Biochemist: Which surface of the target does the binder cover? The target is a GIY-YIG domain-containing protein from Spirosomataceae, possibly just one domain of it, and these are the sequences.

Target: MSMKHYVYILYSSSILKYYIGESAFPVERLIEHNEGRRQKAFTKQTSDWQTFLLIECDNRAKALKIEKKIKSMKSTKYIQNLKKYPEMVDKLQLL

Starting binder: MSPEMREILSKLTPRQRRLALNVLHVAAGGELPAPLAEMERNGQLSFGVFKAALLRFGDREERRRAAQ

In silico complex, binder last:
């Protein structure tokens, strides 16, 4: 059985921040973030996290590369464009 | 509604159900939310991987609440 991994981008409207992570289990992970179960996570600041974008990856190695690339851009505009322009996500899959 | 979805819904709190729907809605391309059973019926979600993970998570949450 192939195990897919996901890069997830969360958004909080109460603090106007994005959070980028990866998981094979993005539903469980979102619940954990919102319930404060992720020790030392930036996301414990608030409990109104919503999924902004989800990128399906074939494996963990790809998800880690894409997560690292998105974090390196340090740009909310880049994050917003990933949702607006699906071809940018397609380009990330080539990493 | 599939038996797996009914089981999942019975083991999650209302807030957890909303959060699960948020992820599933985004995974289906950002269309407006619908009941999980309807989304499955319409083919809006590829539930195979998500169903197994959600069943395991529901079991853990039920056990966690029972241990409190």
């Amino acid at each position: 059985m192939s195990m897919k991994h996901y890069v997830y981008i969360l958004y909080s409207s109460s603090i106007l921040k994005y959070y980028i992570g990866e998981s094979a289990f993005p539903v469980e992970r979102l619940i954990e973030h919102n319930e404060g179960r992720r020790q030392k996570a930036f996301t414990k600041q608030t409990s109104d996290w919503q999924t902004f974008l989800l990128i399906e990856c074939d494996n963990r190695a790809k998800a880690l590369k894409i997560e690292k690339k998105i974090k390196s851009m340090k740009s909310t505009k880049y994050i917003q464009n990933l949702k607006k322009y699906p071809e940018m996500v397609d380009k990330l899959q080539l990493l | 509604m599939s038996p797996e979805m009914r089981e999942i819904l019975s083991k999650l709190t209302p807030r957890q159900r909303r959060l699960a729907l948020n992820v599933l809605h985004v995974a289906a391309g950002g269309e407006l939310p619908a009941p999980l059973a309807e989304m499955e019926r319409n083919g809006q979600l590829s539930f195979g991987v998500f169903k197994a993970a959600l069943l395991r998570f529901g079991d853990r949450e039920e056990r966690r609440r029972a241990a409190q």

Structural biologist: It covers a target helix running from Pro26 to Glu35 and the neighbouring strands, which carry Tyr6, Thr51 and Leu53. The target's Val27, Leu30 and Ile31 form a hydrophobic patch, bordered by Glu28, Glu35 and Arg37. The binder lays its second and third helices across this surface. All the structures here, and all the verdicts on whether a mutation helps binding, come from computation rather than measurement.

Biochemist: Is the binder weaker or stronger with V23T, V49K and A53E?

Structural biologist: Stronger, by prediction, so this mutant becomes the parent sequence. In the binder's second helix, Val23 rests against the target's Pro26, Val27 and Leu30. Thr23 keeps Val27 and hydrogen-bonds to Thr51, while the binder's Asn22 gives up one of its bonds to that threonine. In the third helix, Lys49 reaches the target's Tyr6, where valine had no steady partner. Ala53 meets only the target's Phe25, whereas Glu53 adds Val27 and hydrogen-bonds to the backbone of Val27 and Glu28. Exposed amides at the start of a helix suit a carboxylate. The binder's Arg56 also gains Phe25 and a salt bridge to Glu28. No single mutation can take the credit.

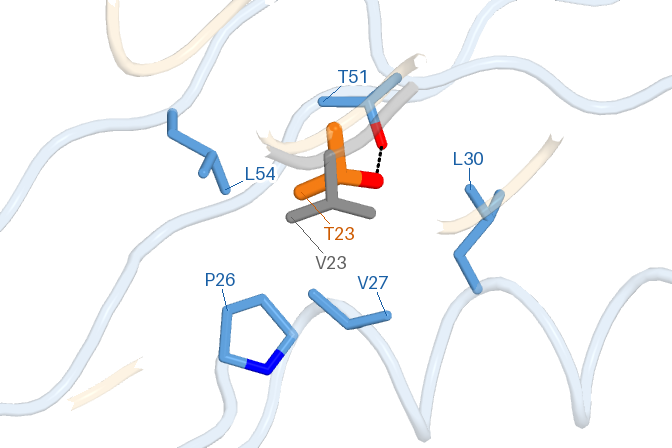
V23T, with the old side chain in gray, the new one in orange, and target residues including Pro26, Val27, Leu30 and Thr51 in blue. Dashes in these pictures mark polar contacts in a single prediction; a bond that most other predictions lack is treated as absent in the text.

Biochemist: Do V26T and R60K sacrifice binding strength?

Structural biologist: Yes, a great deal of predicted strength, and the mutant has no reliable placement on the target. The binder's Val26 lies against the target's Thr51 and Leu53, and its Arg60 forms a salt bridge with Glu28. Threonine puts a hydroxyl into a largely nonpolar contact, and lysine keeps the charge but offers fewer hydrogen-bonding geometries. Either could be responsible.

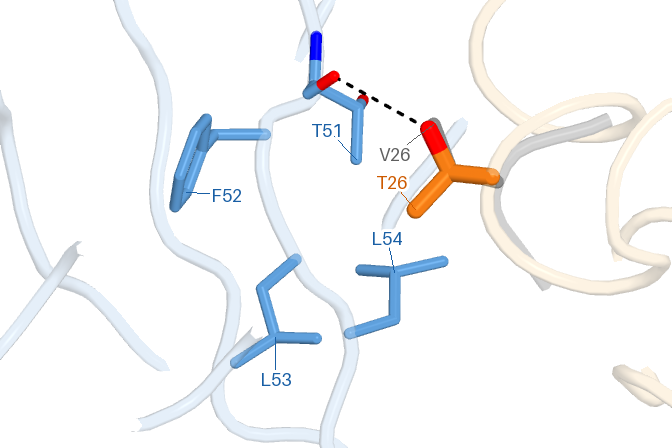
V26T beside the target's Thr51, Phe52, Leu53 and Leu54.

Biochemist: Are L19I, F50L and E53F likely to harm binding?

Structural biologist: Yes, severe harm is predicted, with no dependable complex. In the parent sequence, Leu19 sits on the target's Leu30, Ile31 and Asn34, and Phe50 covers its Tyr6, Pro26, Val27 and Leu54. The mutations reshape one hydrophobic contact, shrink the other and remove the carboxylate that bonds to the target's backbone. Their effects can't be separated.

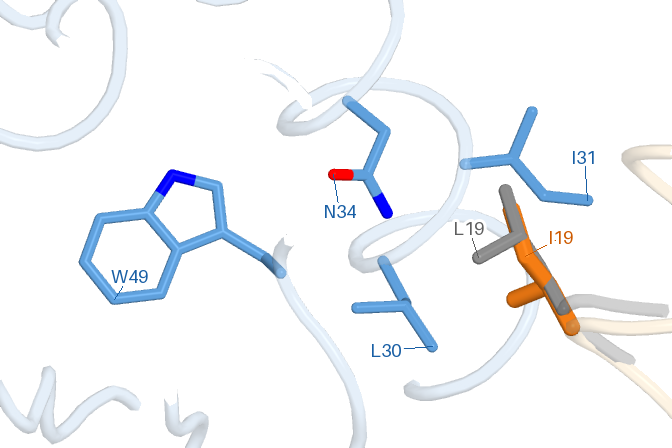
L19I with the target's Leu30, Ile31, Asn34 and Trp49.

Biochemist: If R15Q, E53R and R60A were adopted, would they be worth keeping?

Structural biologist: No, predicted binding declines sharply, and the binder's position becomes uncertain. Its Arg15 hydrogen-bonds to the backbone of the target's Asn34 and Ser47, which a shorter glutamine may not span. Arginine cannot accept hydrogen bonds as the binder's Glu53 does, and alanine cannot pair with the target's Glu28. Several polar links are at risk together.

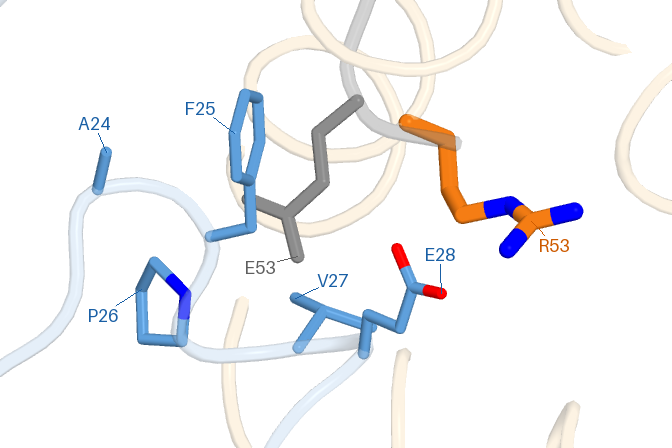
E53R next to the target's Phe25, Pro26, Val27 and Glu28.

Biochemist: Would the N22Y mutant be preferred over the parent sequence for engaging the target?

Structural biologist: No, the parent is expected to bind far better, and the mutant finds no convincing fit. The binder's Asn22 nestles against the target's Gln50 and Thr51 and hydrogen-bonds to the Thr51 backbone. A small amide suits an exposed strand edge, and I infer that tyrosine is too bulky to do that job.

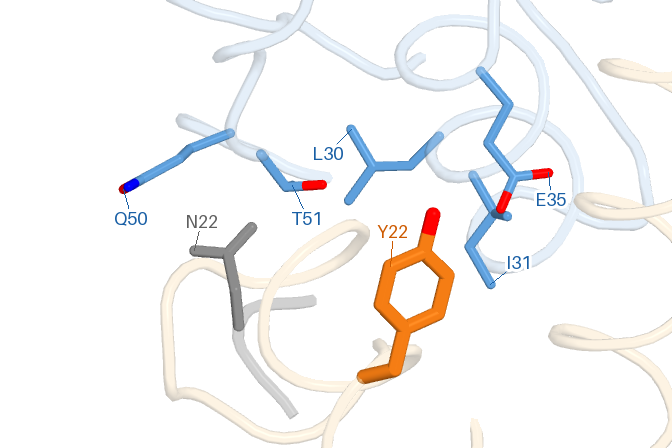
N22Y laid onto the parent's pose, near the target's Leu30, Ile31, Gln50 and Thr51.

Biochemist: Weaker or stronger with L19Y and R64E?

Structural biologist: Much weaker in the prediction, which yields no trustworthy arrangement. The binder's Arg64, late in the third helix, lies near the target's Arg37, so glutamate could in principle turn repulsion into attraction. But tyrosine may crowd the target's Leu30 and Ile31, where leucine fits. The charge reversal can't be judged separately.

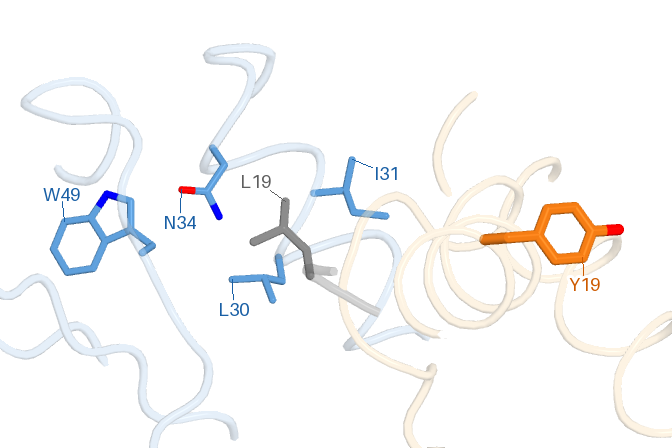
L19Y laid onto the parent's pose, with the target's Leu30, Ile31, Asn34 and Trp49.

Biochemist: Does A66R cost any binding strength?

Structural biologist: Yes, the computed loss is large, and the docking becomes unreliable. Ala66 is near the binder's C-terminus and has no lasting contact with the target, so the contacts don't explain this.

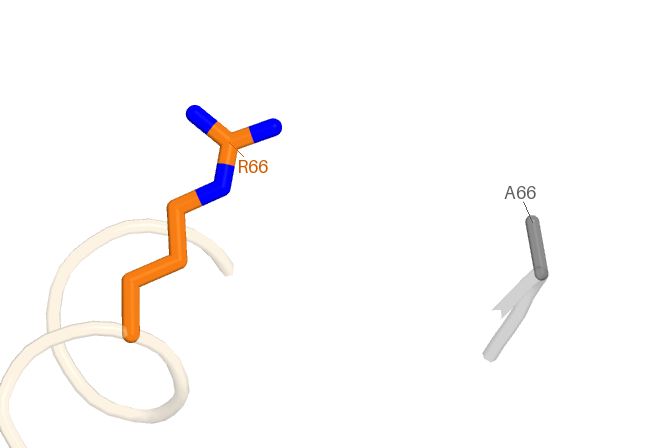
A66R laid onto the parent's pose, with no target residue close enough to be drawn.

Biochemist: Is F57L likely to be harmful?

Structural biologist: Yes, likely very harmful, as no well-defined complex is predicted. The binder's Phe57 lies across the target's Glu28 and Ile31. Leucine is still hydrophobic, but it is shorter and branched, and may lack the reach to cover that part of the helix.

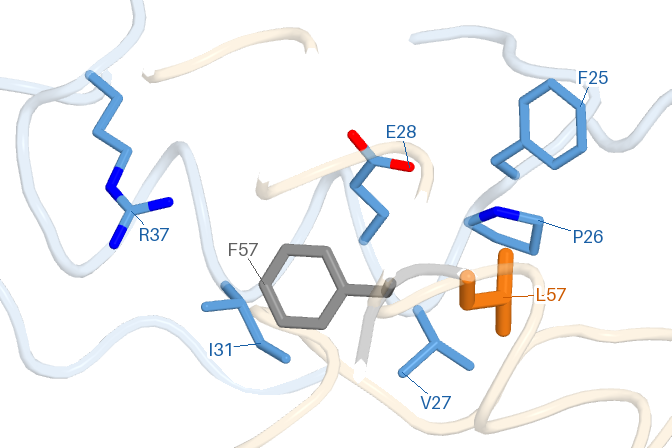
F57L laid onto the parent's pose, near the target's Val27, Glu28, Ile31 and Arg37.

Biochemist: Would L19Y together with A20S be worth keeping?

Structural biologist: No, modelled binding falls steeply, again without a credible placement. The binder's Ala20 only grazes the target's Val27, and serine adds polarity beside that hydrophobic residue. Both mutants containing Tyr19 fare badly, which casts suspicion on the ring, though neither tests it alone.

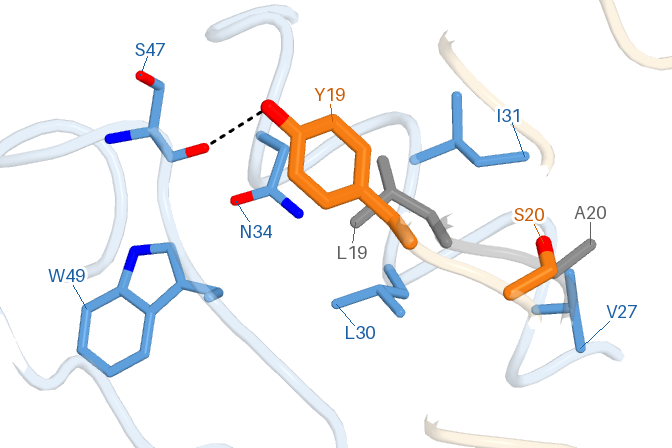
L19Y and A20S with the target's Val27, Leu30, Ile31 and Asn34.

Biochemist: Would V26L be preferred over the parent sequence?

Structural biologist: No, the predictions strongly favor the parent and cannot place the mutant with confidence. Leucine keeps the binder's position 26 nonpolar but extends farther than valine, so the space against the target's Thr51 and Leu53 is probably tight. With the earlier threonine mutant, this suggests that both size and polarity may matter, although only leucine is tested alone.

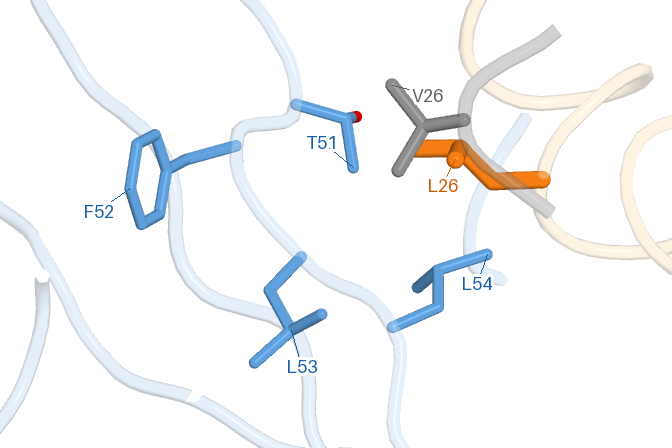
V26L against the target's Thr51, Phe52, Leu53 and Leu54.

Biochemist: Is the binder weaker or stronger with L54F?

Structural biologist: Far weaker by prediction, with no settled binding mode. The binder's Leu54, in the third helix, touches the target's Val27, as do its Thr23, Phe50 and Glu53. A rigid ring plausibly overfills that crowded spot.

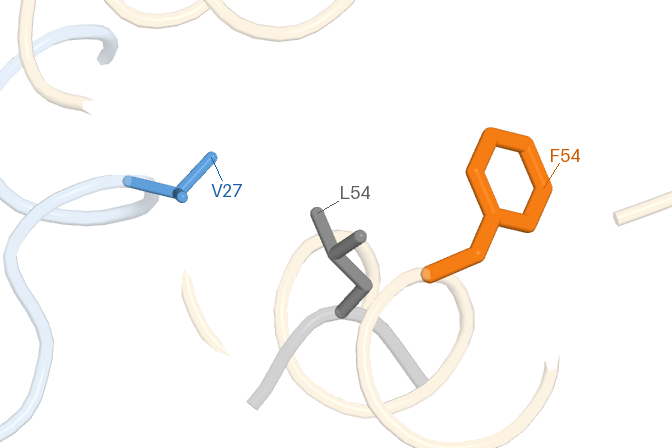
L54F laid onto the parent's pose, beside the target's Val27.

Biochemist: Do P35S and A37E sacrifice strength?

Structural biologist: No, predicted strength improves, and both join the parent sequence. The binder's position 35 is in a loop and 37 is early in its third helix, and neither makes steady contact with the target before or after. The only new proximity puts the binder's Glu53 near the target's like-charged Glu28, which hardly explains a gain. Serine and glutamate often stabilize the start of a helix, so the benefit may arise within the binder, but that is conjecture.

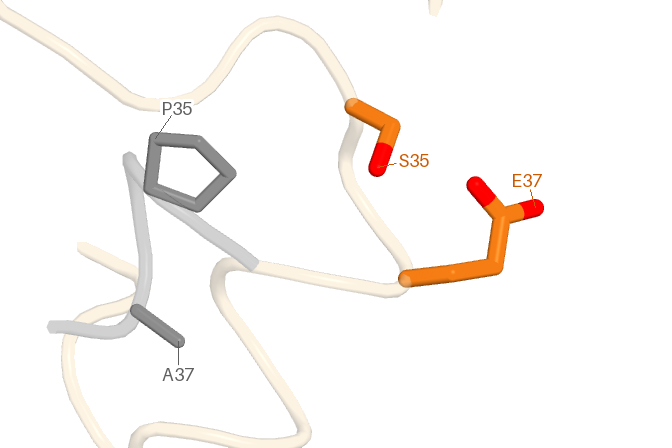
P35S and A37E, with the old binder laid onto the new pose and no target residue close enough to be drawn.

Biochemist: Are R15L, E53H and R60Y likely to hurt?

Structural biologist: Yes, they are predicted to hurt badly. The binder's Arg15 touches the target's Asn34 and bonds to the Ser47 backbone, while Leu15 holds neither. His53 retains Phe25 but loses Val27 and the backbone hydrogen bonds. Arg60 pairs with the target's Glu28 and Glu32 in this parent, while Tyr60 has no steady partner. The binder's Thr23 picks up Pro26, but its Phe50 loses Val27. The combined loss of polar anchors is the likeliest cause.

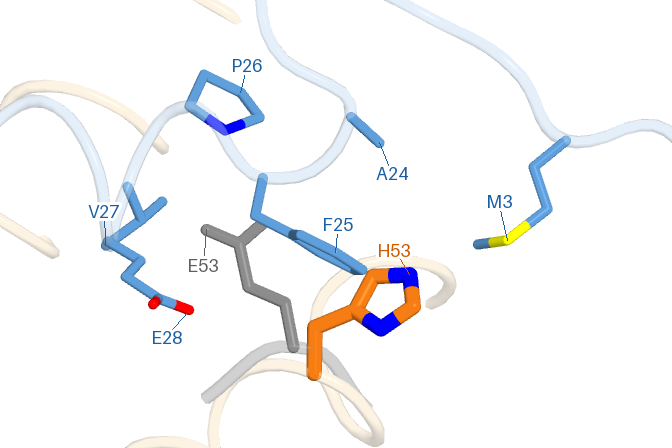
E53H near the target's Phe25, Pro26, Val27 and Glu28.

Biochemist: If F50H, E53D and F57Y were adopted, would they earn their place?

Structural biologist: No, computed binding drops a long way, and the binder shifts. Its Phe50 covers the target's Tyr6, Pro26 and Val27, but the more polar His50 only brushes Tyr6. Asp53 loses all of glutamate's steady contacts, perhaps because it is a carbon shorter. Tyr57 still meets the target's Glu28 and Ile31. The binder's Leu54 slides from Val27 to the target's Tyr6, Pro26 and Leu54, and salt bridges from the binder's Lys49 and Arg56 to Glu56 and Glu28, respectively, disappear. Positions 50 and 53 look the more suspect, though neither is isolated.

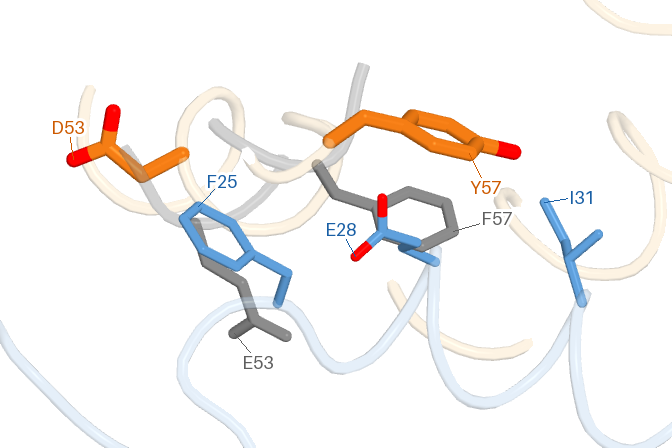
E53D and F57Y, with the old binder laid onto the new pose, near the target's Phe25, Glu28 and Ile31.

Biochemist: Would the N42V mutant be preferred for engaging the target?

Structural biologist: Yes, it is predicted to bind far better, and it becomes the parent sequence. Position 42 is in the binder's third helix, and neither asparagine nor valine steadily touches the target. The gain belongs to this mutation, but the contacts don't account for it. Better packing within the binder is one possibility.

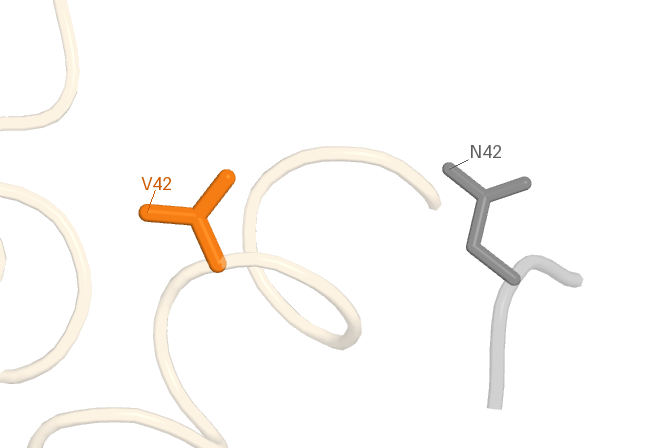
N42V, with the old binder laid onto the new pose and no target residue close enough to be drawn.

Biochemist: Weaker or stronger with Q16R and F57M?

Structural biologist: Neither. Predicted binding is about the same, so the parent sequence stays. The binder's Arg16 keeps glutamine's contact with the target's Ile31 and turns a hydrogen bond to Glu35 into a salt bridge, but it approaches the like-charged Arg37. Met57 keeps the target's Glu28 and trades Ile31 for Val27, which the binder's Leu54 loses. Repulsions of the binder's Glu53 and Glu61 with Glu28 and Glu35 also disappear. Gains and losses may cancel, and flexible methionine may have the reach that leucine lacks.

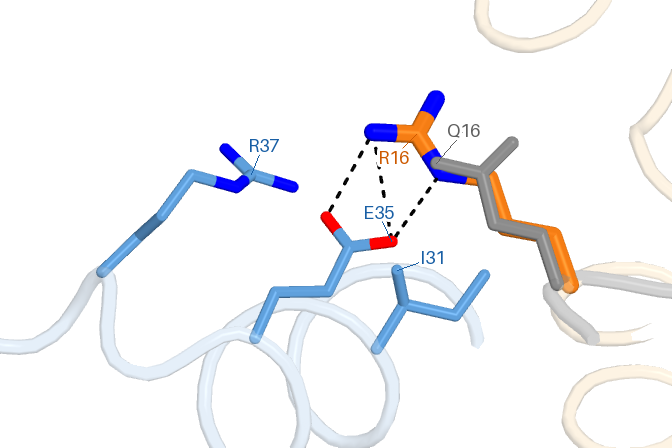
Q16R with the target's Ile31, Glu35 and Arg37.

Biochemist: Which design comes out best overall?

Structural biologist: The one carrying V23T, V49K, A53E, P35S, A37E and N42V. Its interface is modelled with confidence, and it is predicted to bind far better than the starting binder.

Final binder: MSPEMREILSKLTPRQRRLALNTLHVAAGGELPASLEEMERVGQLSFGKFKAELLRFGDREERRRAAQ

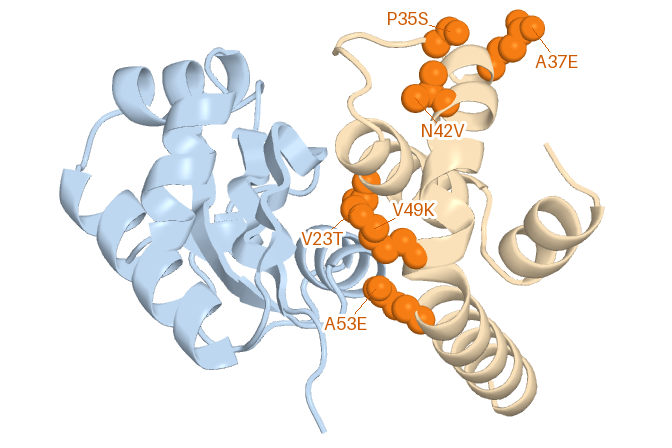
The whole final complex, with the target in pale blue, the binder in pale orange and side chains that differ from the start as orange spheres.

Biochemist: So what does this target want from a binder?

Structural biologist: The predictions favor closely fitted hydrophobic side chains at the centre. The binder's Leu19 covers Leu30 and Ile31, its Val26 meets Thr51 and Leu53, its Phe50 spans Tyr6 and Pro26, and its Leu54 rests on Val27. Position 57 seems to need a long side chain such as phenylalanine, or perhaps methionine.

Around that centre, they favor the binder's Arg15, Asn22 and Glu53 for bonding to the target's backbone, Thr23 for bonding to Thr51, and Lys49 and Arg60 for pairing with Glu56 and Glu28. Much of that evidence comes from combined mutations. They also favor Val42 and the Ser35 and Glu37 pair, away from the interface.

They argue against extra bulk at the binder's positions 22, 26 and 54, and probably 19, as well as leucine at 57, arginine at 66 and stripping away several polar anchors at once.